The target was the Roadblock/LAMTOR2 domain-containing protein from Methanoregulaceae.

Target sequence: MLKNELKRLFSLEGVKMVLVIDPEGRVHDEMGASNIEGEQLAAVVSFVMAESRAMATRLGQEQISMVFVEFRELALVSVPLQEAYFLVVITHAGANIGQISYELKKYQDISSGYT

Starting minibinder sequence: MEQVGHMRVDLPDEEAFDLVRKEFARLVRRIAAERGVVYDNRTDRGPGNQLIQRVEVDASDEQVRELREAIPRAFEKAVRRVERRRRGEPDDDD

In silico complex, binder last:
């Protein structure tokens, strides 16, 4: 179930927040332990995902598979889910992004549980 | 993790639904951060514009007992704040 998978993602080293974002850019589910303003991030990530899809179209691609953004202290990884939802993970900049990316991509092929 | 809240409220429209959800999420983040606990806040929609929120935490037994009072109260506060704001009244409940 997606509920248990969010807890598993949150347990990965360096993860500070996990968000599930609906097609309208609203936070559906959120797991965290810090005062990161997830709603503000969701709006921005939704915009980034929409622009990334536009870029994919210009490159002749049907869709994006992942967006990764690295900052000085944090990193963000976002993947599309079924039914136009997004799964977003916020980490410390030193986190194992390869491991996190691998775990996130598993959910792109699995029903989100919102059906 | 332990459930500390499972609340629902019927709201008049989608704007109210979204505003209450946002305000409640903000309160949950603050409450959890102040206590250093991990939280999980899930949203569901019931019939019409019924907002359903489920909150779990990873916390001590004592904190869970406290949060089982604090989280439902934060939900009620979020509803009240949004209702006042939509009527044009100032938020003066602290």
């Amino acid at each position: 179930m997606l509920k248990n998978e969010l807890k598993r993602l949150f347990s990965l080293e360096g993860v500070k927040m996990v968000l599930v974002i609906d097609p309208e850019g609203r936070v559906h589910d959120e797991m965290g332990a810090s005062n990161i303003e997830g709603e503000q991030l969701a709006a921005v990530v939704s915009f980034v995902m929409a622009e990334s899809r536009a870029m994919a179209t210009r490159l002749g691609q049907e869709q994006i598979s992942m967006v990764f953004v690295e900052f000085r202290e944090l990193a963000l990884v976002s993947v599309p889910l079924q039914e136009a939802y997004f799964l977003v993970v916020i980490t410390h900049a030193g986190a194992n992004i390869g491991q996190i990316s691998y775990e996130l991509k598993k959910y792109q092929d699995i029903s989100s549980g919102y059906t | 993790m332990e459930q500390v809240g499972h609340m629902r409220v019927d709201l008049p429209d989608e704007e109210a639904f979204d505003l209450v959800r946002k305000e409640f999420a903000r309160l949950v983040r603050r409450i959890a951060a102040e206590r250093g606990v991990v939280y999980d806040n899930r949203t569901d929609r019931g019939p019409g514009n019924q907002l359903i929120q489920r909150v779990e935490v990873d916390a001590s037994d004592e904190q869970v007992r406290e949060l089982r009072e604090a989280i439902p109260r934060a939900f009620e506060k979020a509803v009240r704040r949004v209702e006042r704001r939509r009527r044009g009244e100032p938020d003066d409940d602290d």

Every structure and every verdict on binding here came from computation, not from measurement.

## Round 1: Arg29Lys

Arg29, in the binder's first helix, formed salt bridges with target Glu30 and Glu37. It was changed to lysine, and the predicted outcome for binding was a steep decline. Lys29 lay against target Asn35, Ile36 and Glu37 and hydrogen-bonded to the Ile36 backbone, but the salt bridges were gone. Arginine's longer, forked side chain probably spanned the acids in a way lysine could not. The starting design remained the current lead.

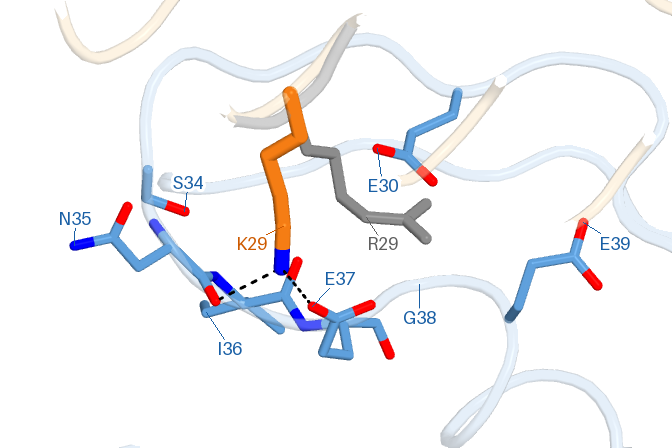
Arg29Lys, with the old side chain in gray, the new one in orange and target residues, including Glu30 and Glu37, in blue. In every panel, a dashed line is a polar contact in that particular model; the description keeps to bonds found in a majority of the models.

## Round 2: Tyr39Trp

Tyr39, on the binder's second strand, hydrogen-bonded to target Glu30, paired backbones with Gly32 and rested on Ala33. In predicted binding, the Tyr39Trp variant was impaired. Tryptophan kept those interactions and also reached target Met17 and Ser34. The contacts did not explain the decline, though the larger ring may have fitted less comfortably.

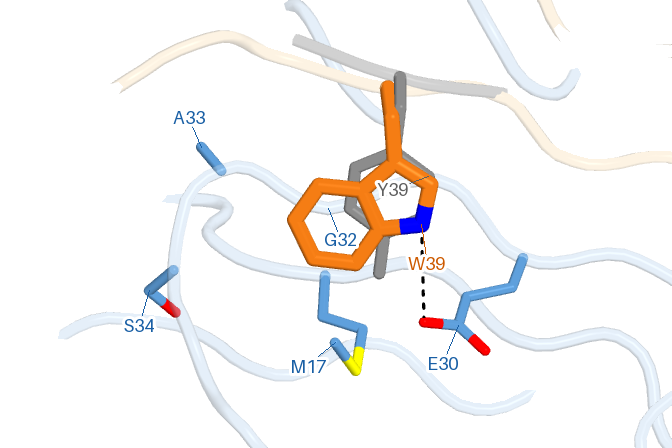
Tyr39Trp with target Met17, Glu30, Gly32, Ala33 and Ser34.

## Round 3: Asp18Glu

Asp18, in the binder's first helix, made a salt bridge with target Arg26. With Asp18Glu, affinity was expected to hold steady. Glutamate preserved the bridge while coming near the like charge of target Glu39, so either length of acid appeared to serve.

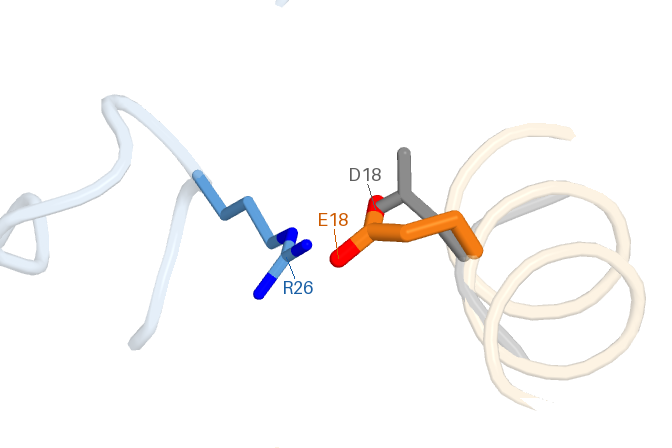
Asp18Glu beside target Arg26.

## Round 4: Arg45Met

Arg45, on the binder's second strand, sat close to another positive charge, target Arg26. After Arg45Met, the binder was predicted to hold on about as tightly as the current lead. Methionine removed the pairing of like charges but only grazed Arg26, suggesting that the repulsion had cost little.

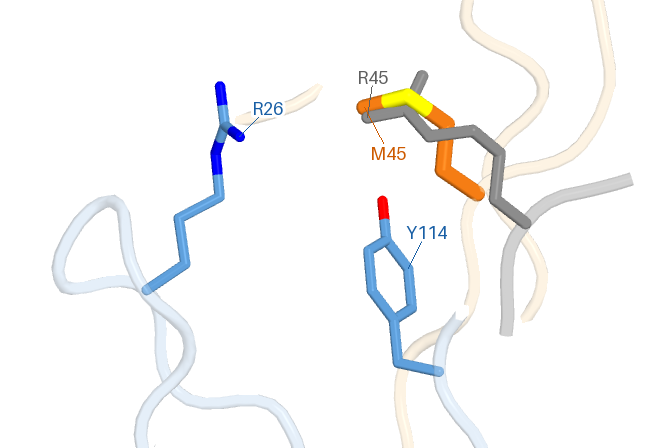
Arg45Met with target Arg26 and Tyr114.

## Round 5: Val38Asp

Val38, on the binder's second strand, nestled against target Phe10, Met31 and Ala33. Aspartate was put in its place, and the computed result was a large drop in binding. The variant could not be placed reliably on the target, so its contacts were unknown. A likely cause was the cost of stripping water from a charged group to set it against a nonpolar patch.

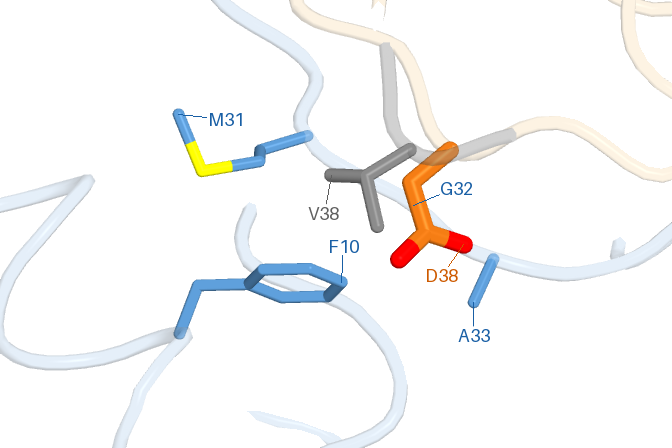
Val38Asp with target Phe10, Met31, Gly32 and Ala33.

## Round 6: Met7Gln

Met7, on the binder's first strand, had no lasting contact with the target. As for modelled binding, the Met7Gln variant was improved, and it became the current lead. Gln7 made no lasting contact either. Small shifts occurred elsewhere, with binder Arg21 settling against target Arg26 and losing its hydrogen bond to the Val27 backbone, but they offered no clear explanation for the gain.

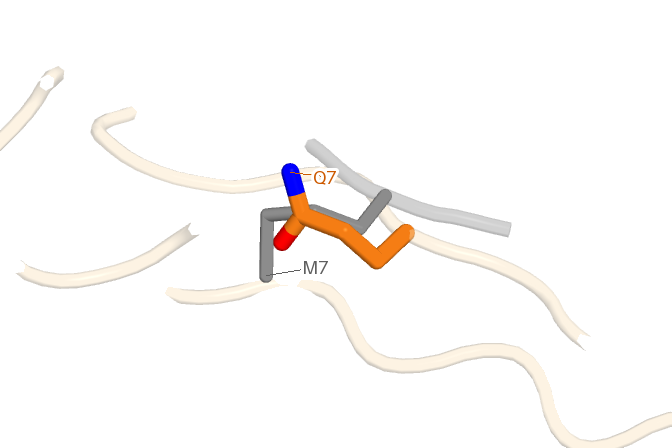
Met7Gln, with no target residue near enough to be drawn.

## Round 7: Asp40Phe

Asp40, on the binder's second strand, touched target Met31 and lay near the like charge of Asp29. Once the binder carried Asp40Phe, its predicted affinity rose. The ring lay against target Lys3, Leu6, Asp29 and Met31, and binder Asp44 gained a hydrogen bond to target His28. The substitution plausibly covered a partly nonpolar surface while removing a repulsion. Met7Gln/Asp40Phe became the current lead.

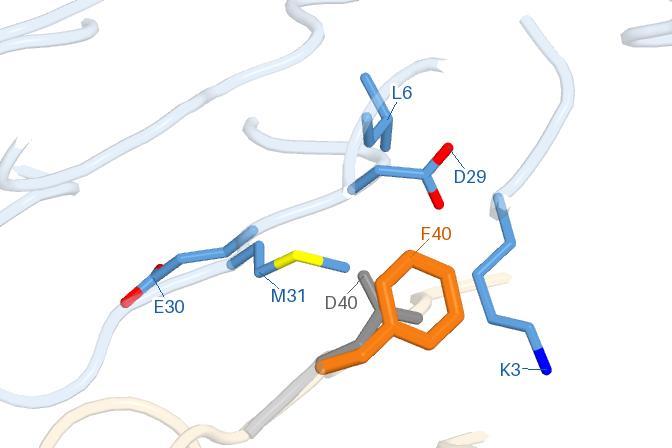
Asp40Phe with target Lys3, Leu6, Asp29 and Met31.

## Round 8: Phe40Asn

Binder Phe40, resting on target Lys3, Leu6, Asp29 and Met31, was next replaced by asparagine. After this substitution, the modelled grip was looser than the current lead's. Asn40 kept Met31 and hydrogen-bonded to target Asp29 and the Glu30 backbone, but lost Lys3 and Leu6. This suggested that removing the negative charge had not been the whole benefit of phenylalanine, and that the ring's bulk mattered.

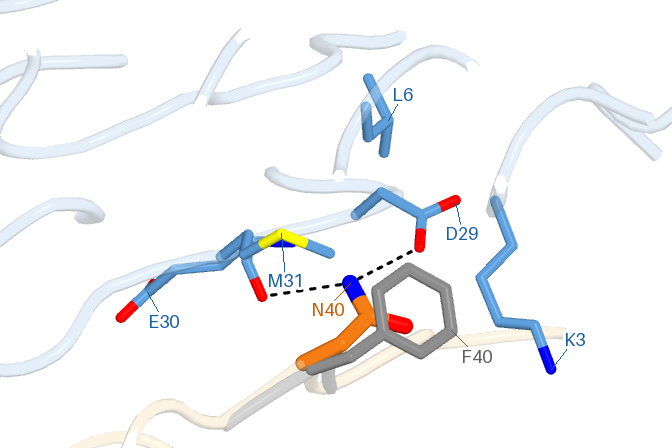
Phe40Asn with target Lys3, Leu6, Asp29, Glu30 and Met31.

## Round 9: Ala33Ser

The binder's own Ala33, in its first helix, leaned on the target loop at Ser34 and Asn35. It was changed to serine, and the prediction for binding was essentially no change. Ser33 touched the same residues, and its hydroxyl apparently found room without adding anything useful.

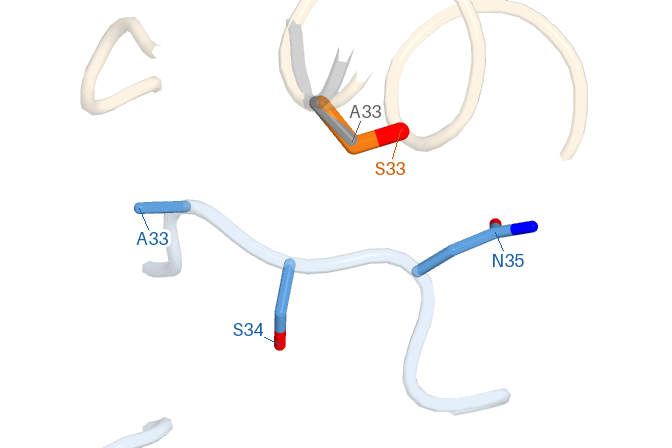
Binder Ala33Ser with target Ala33, Ser34 and Asn35.

## Round 10: Val38Ile

In the current lead, binder Val38 rested on target Phe10. In computed binding, the Val38Ile variant was about unchanged. Isoleucine kept Phe10 and also reached target Met31. Another branched hydrocarbon seemed to suit this patch, though the extra carbon brought no clear benefit.

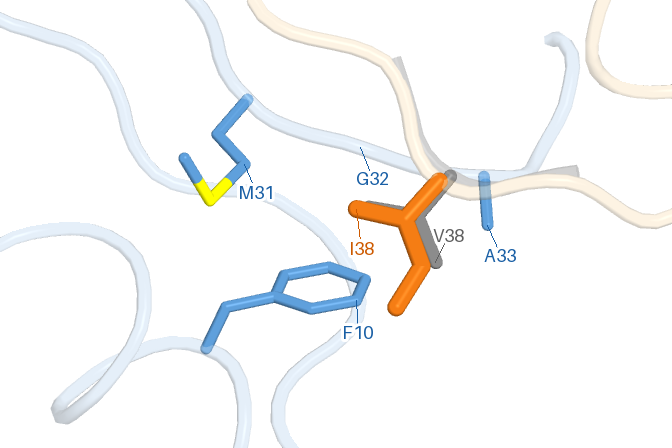
Val38Ile with target Phe10 and Met31.

## Round 11: Glu56Tyr

Glu56, on the binder's third strand, lay along target Lys3 and formed a salt bridge with it. With tyrosine there, predicted affinity stayed level. Tyr56 still touched Lys3 without the bridge, while binder Asp58 gained a salt bridge to target Lys7. Either the original pairing mattered little or the new contacts made up for it.

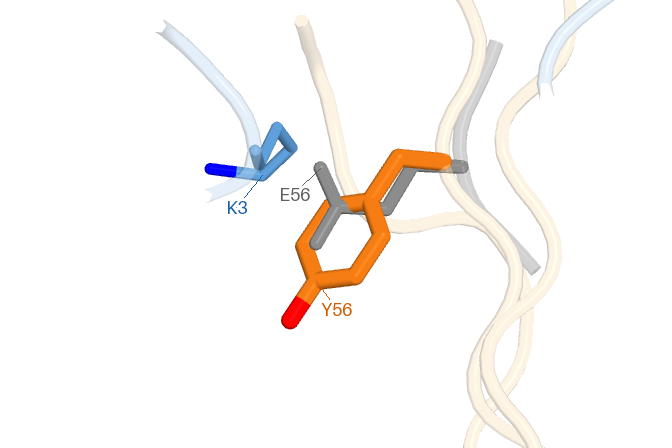
Glu56Tyr beside target Lys3.

## Round 12: Arg30Leu

Arg30, in the binder's first helix, merely brushed target Asn35. After Arg30Leu, the binder was expected to hold the target about as firmly as the current lead did. Leucine made the same glancing contact, probably too slight for its chemistry to count.

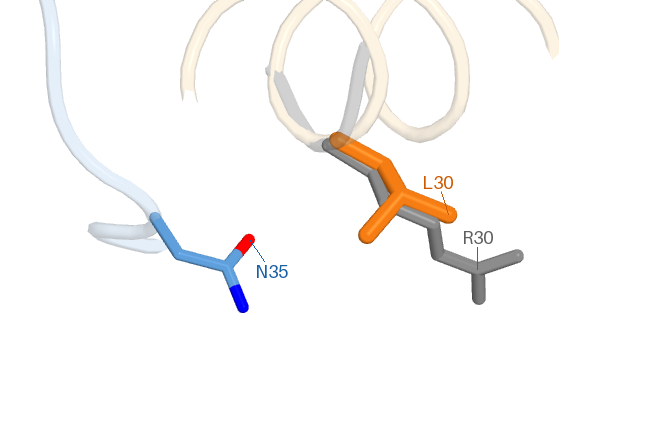
Arg30Leu beside target Asn35.

## Round 13: Phe40Tyr

Binder Phe40, in contact with target Lys3, Leu6, Asp29 and Met31, was changed to tyrosine. The predicted outcome was no real change in binding. Tyr40 lost Leu6, kept the others and hydrogen-bonded to Asp29, which lost its salt bridge with binder Arg42. Set beside aspartate and asparagine, this result pointed to the aromatic ring as the useful feature.

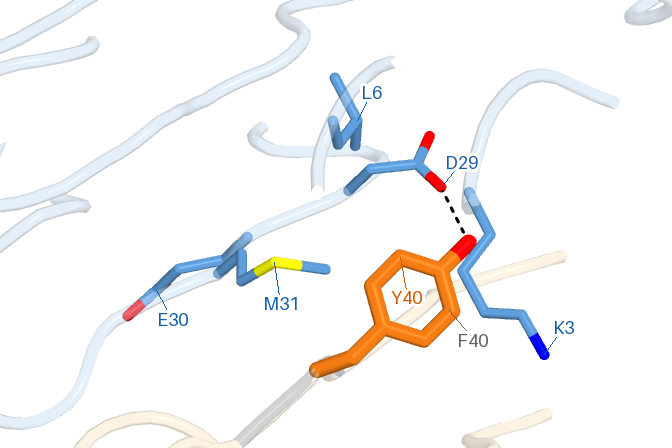
Phe40Tyr with target Lys3, Leu6, Asp29 and Met31.

## Round 14: Arg29Lys

Arg29Lys came up again, now on the Met7Gln/Asp40Phe background. Here binder Arg29 bridged target Glu30 and Glu37 and hydrogen-bonded to the Ile36 backbone. In modelled binding, the variant was impaired. Lysine kept the Glu30 bridge and the backbone bond, but touched Glu37 without forming a salt bridge. That bridge was lost in both lysine rounds, supporting the idea that arginine was valuable for engaging the acids together.

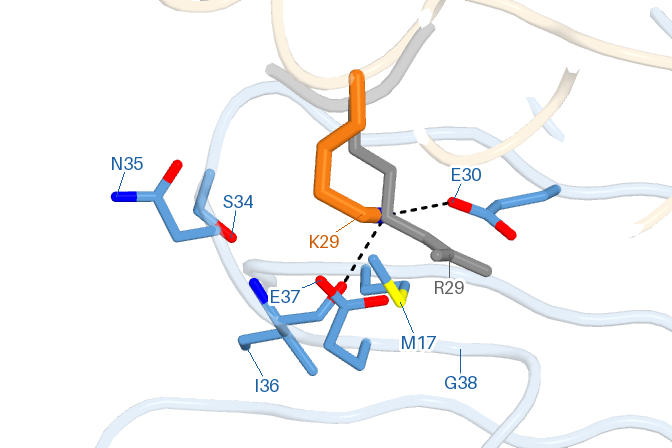
Arg29Lys with target Glu30, Asn35, Ile36 and Glu37.

## Round 15: Lys22Arg

Lys22, in the binder's first helix, lay against target Glu39. When the binder carried Lys22Arg, its computed affinity held steady. Arg22 likewise touched Glu39 without forming a salt bridge, which may be why the two bases were interchangeable here, unlike at binder position 29.

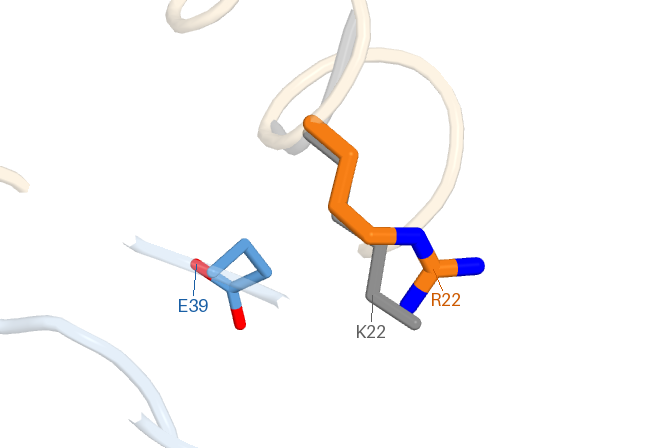
Lys22Arg beside target Glu39.

## Round 16: Glu56Asp

Binder Glu56, the salt-bridge partner of target Lys3, was shortened to aspartate. Afterward, the predicted hold on the target roughly matched the current lead's. Asp56 still reached Lys3 and kept the bridge. Together with the tyrosine result, this implied that the position demanded neither a particular length nor a charge.

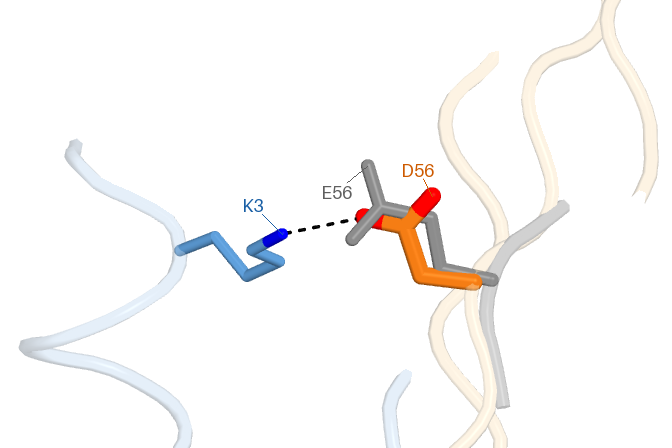
Glu56Asp beside target Lys3.

## Round 17: Val38Tyr

Binder Val38, set against target Phe10, was exchanged for tyrosine. The computed outcome was a decline in binding. Tyr38 touched target Phe10 and Ala33, while binder Ala33 lost target Ser34 and binder Phe40 lost target Leu6. The ring may have been too bulky for a site that accepted valine and isoleucine.

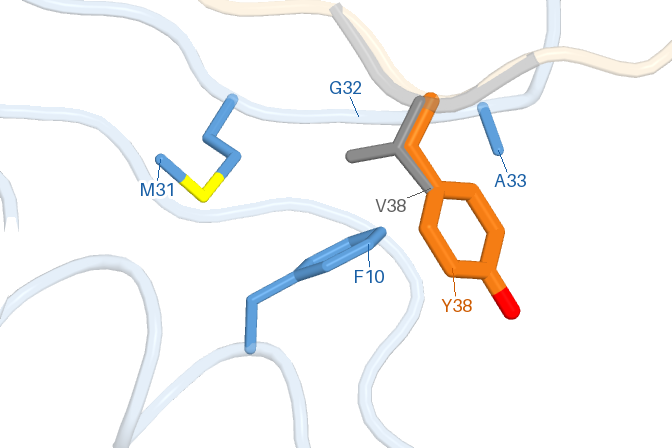
Val38Tyr with target Phe10, Met31, Gly32 and Ala33.

## Round 18: Arg30Gln

Binder Arg30, which only skimmed target Asn35, was replaced by glutamine. In predicted binding, the variant was essentially unchanged. Gln30 had no persistent target contact, as would be expected of a peripheral position. Binder Phe40 again lost target Leu6, so that loss alone was unlikely to explain the previous round.

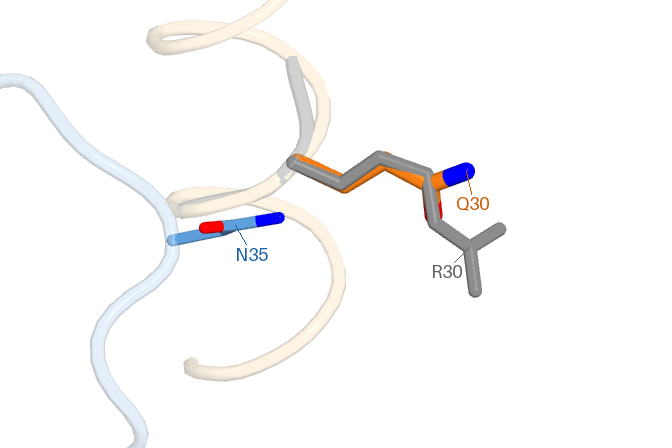
Arg30Gln beside target Asn35.

## Round 19: Thr43Ala

Thr43, on the binder's second strand, hydrogen-bonded through its backbone to target His28. With Thr43Ala, affinity was expected to stay about the same. Ala43 retained the backbone-to-backbone bond, so the position seemed to contribute mostly through its main chain.

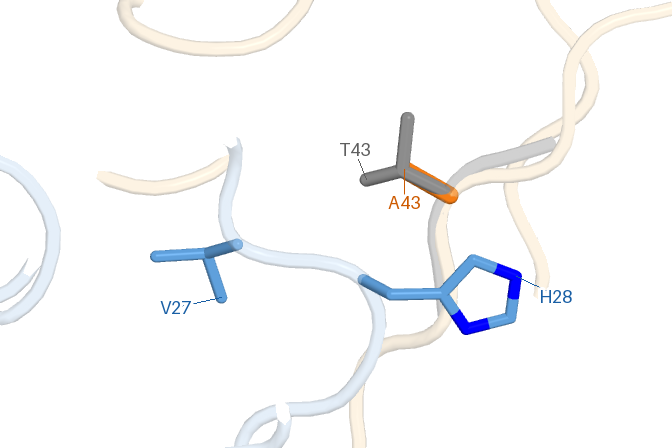
Thr43Ala with target Val27 and His28.

## The final design

The best design was Met7Gln/Asp40Phe, which was predicted to bind far better than the starting design and had a confidently modelled interface.

Final sequence: MEQVGHQRVDLPDEEAFDLVRKEFARLVRRIAAERGVVYFNRTDRGPGNQLIQRVEVDASDEQVRELREAIPRAFEKAVRRVERRRRGEPDDDD

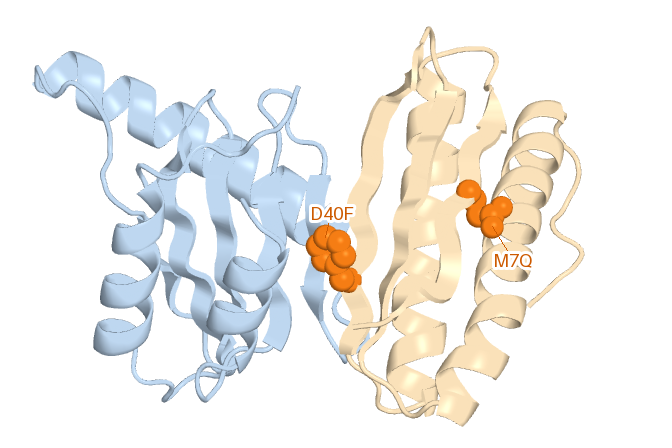
The final complex, with the target in pale blue, the binder in pale orange and the Met7Gln/Asp40Phe side chains as orange spheres.

## What this target wanted

The predictions favored a binder whose second strand paired with the target strand running from His28 to Gly32, through the backbones of binder Tyr39, Asn41 and Thr43. Along that binder strand, position 38 did best with a compact, branched hydrocarbon, valine or isoleucine, against target Phe10. Position 39 preferred tyrosine to tryptophan beside target Glu30. Position 40 called for an aromatic ring, phenylalanine or tyrosine, over target Lys3, Asp29 and Met31.

On the binder's first helix, the predictions favored arginine at position 29, bridging target Glu30 and Glu37. Binder acids at 14 and 18 paired with target Arg26, and either acid served at 18. Glutamine was preferred to methionine at binder position 7, for reasons the contacts did not reveal, while positions 22, 30, 33, 43, 45 and 56 tolerated the substitutions tried.

The binder choices to avoid, by these predictions, were lysine at 29, aspartate or a bulky ring at 38, tryptophan at 39 and a small polar or acidic side chain at 40.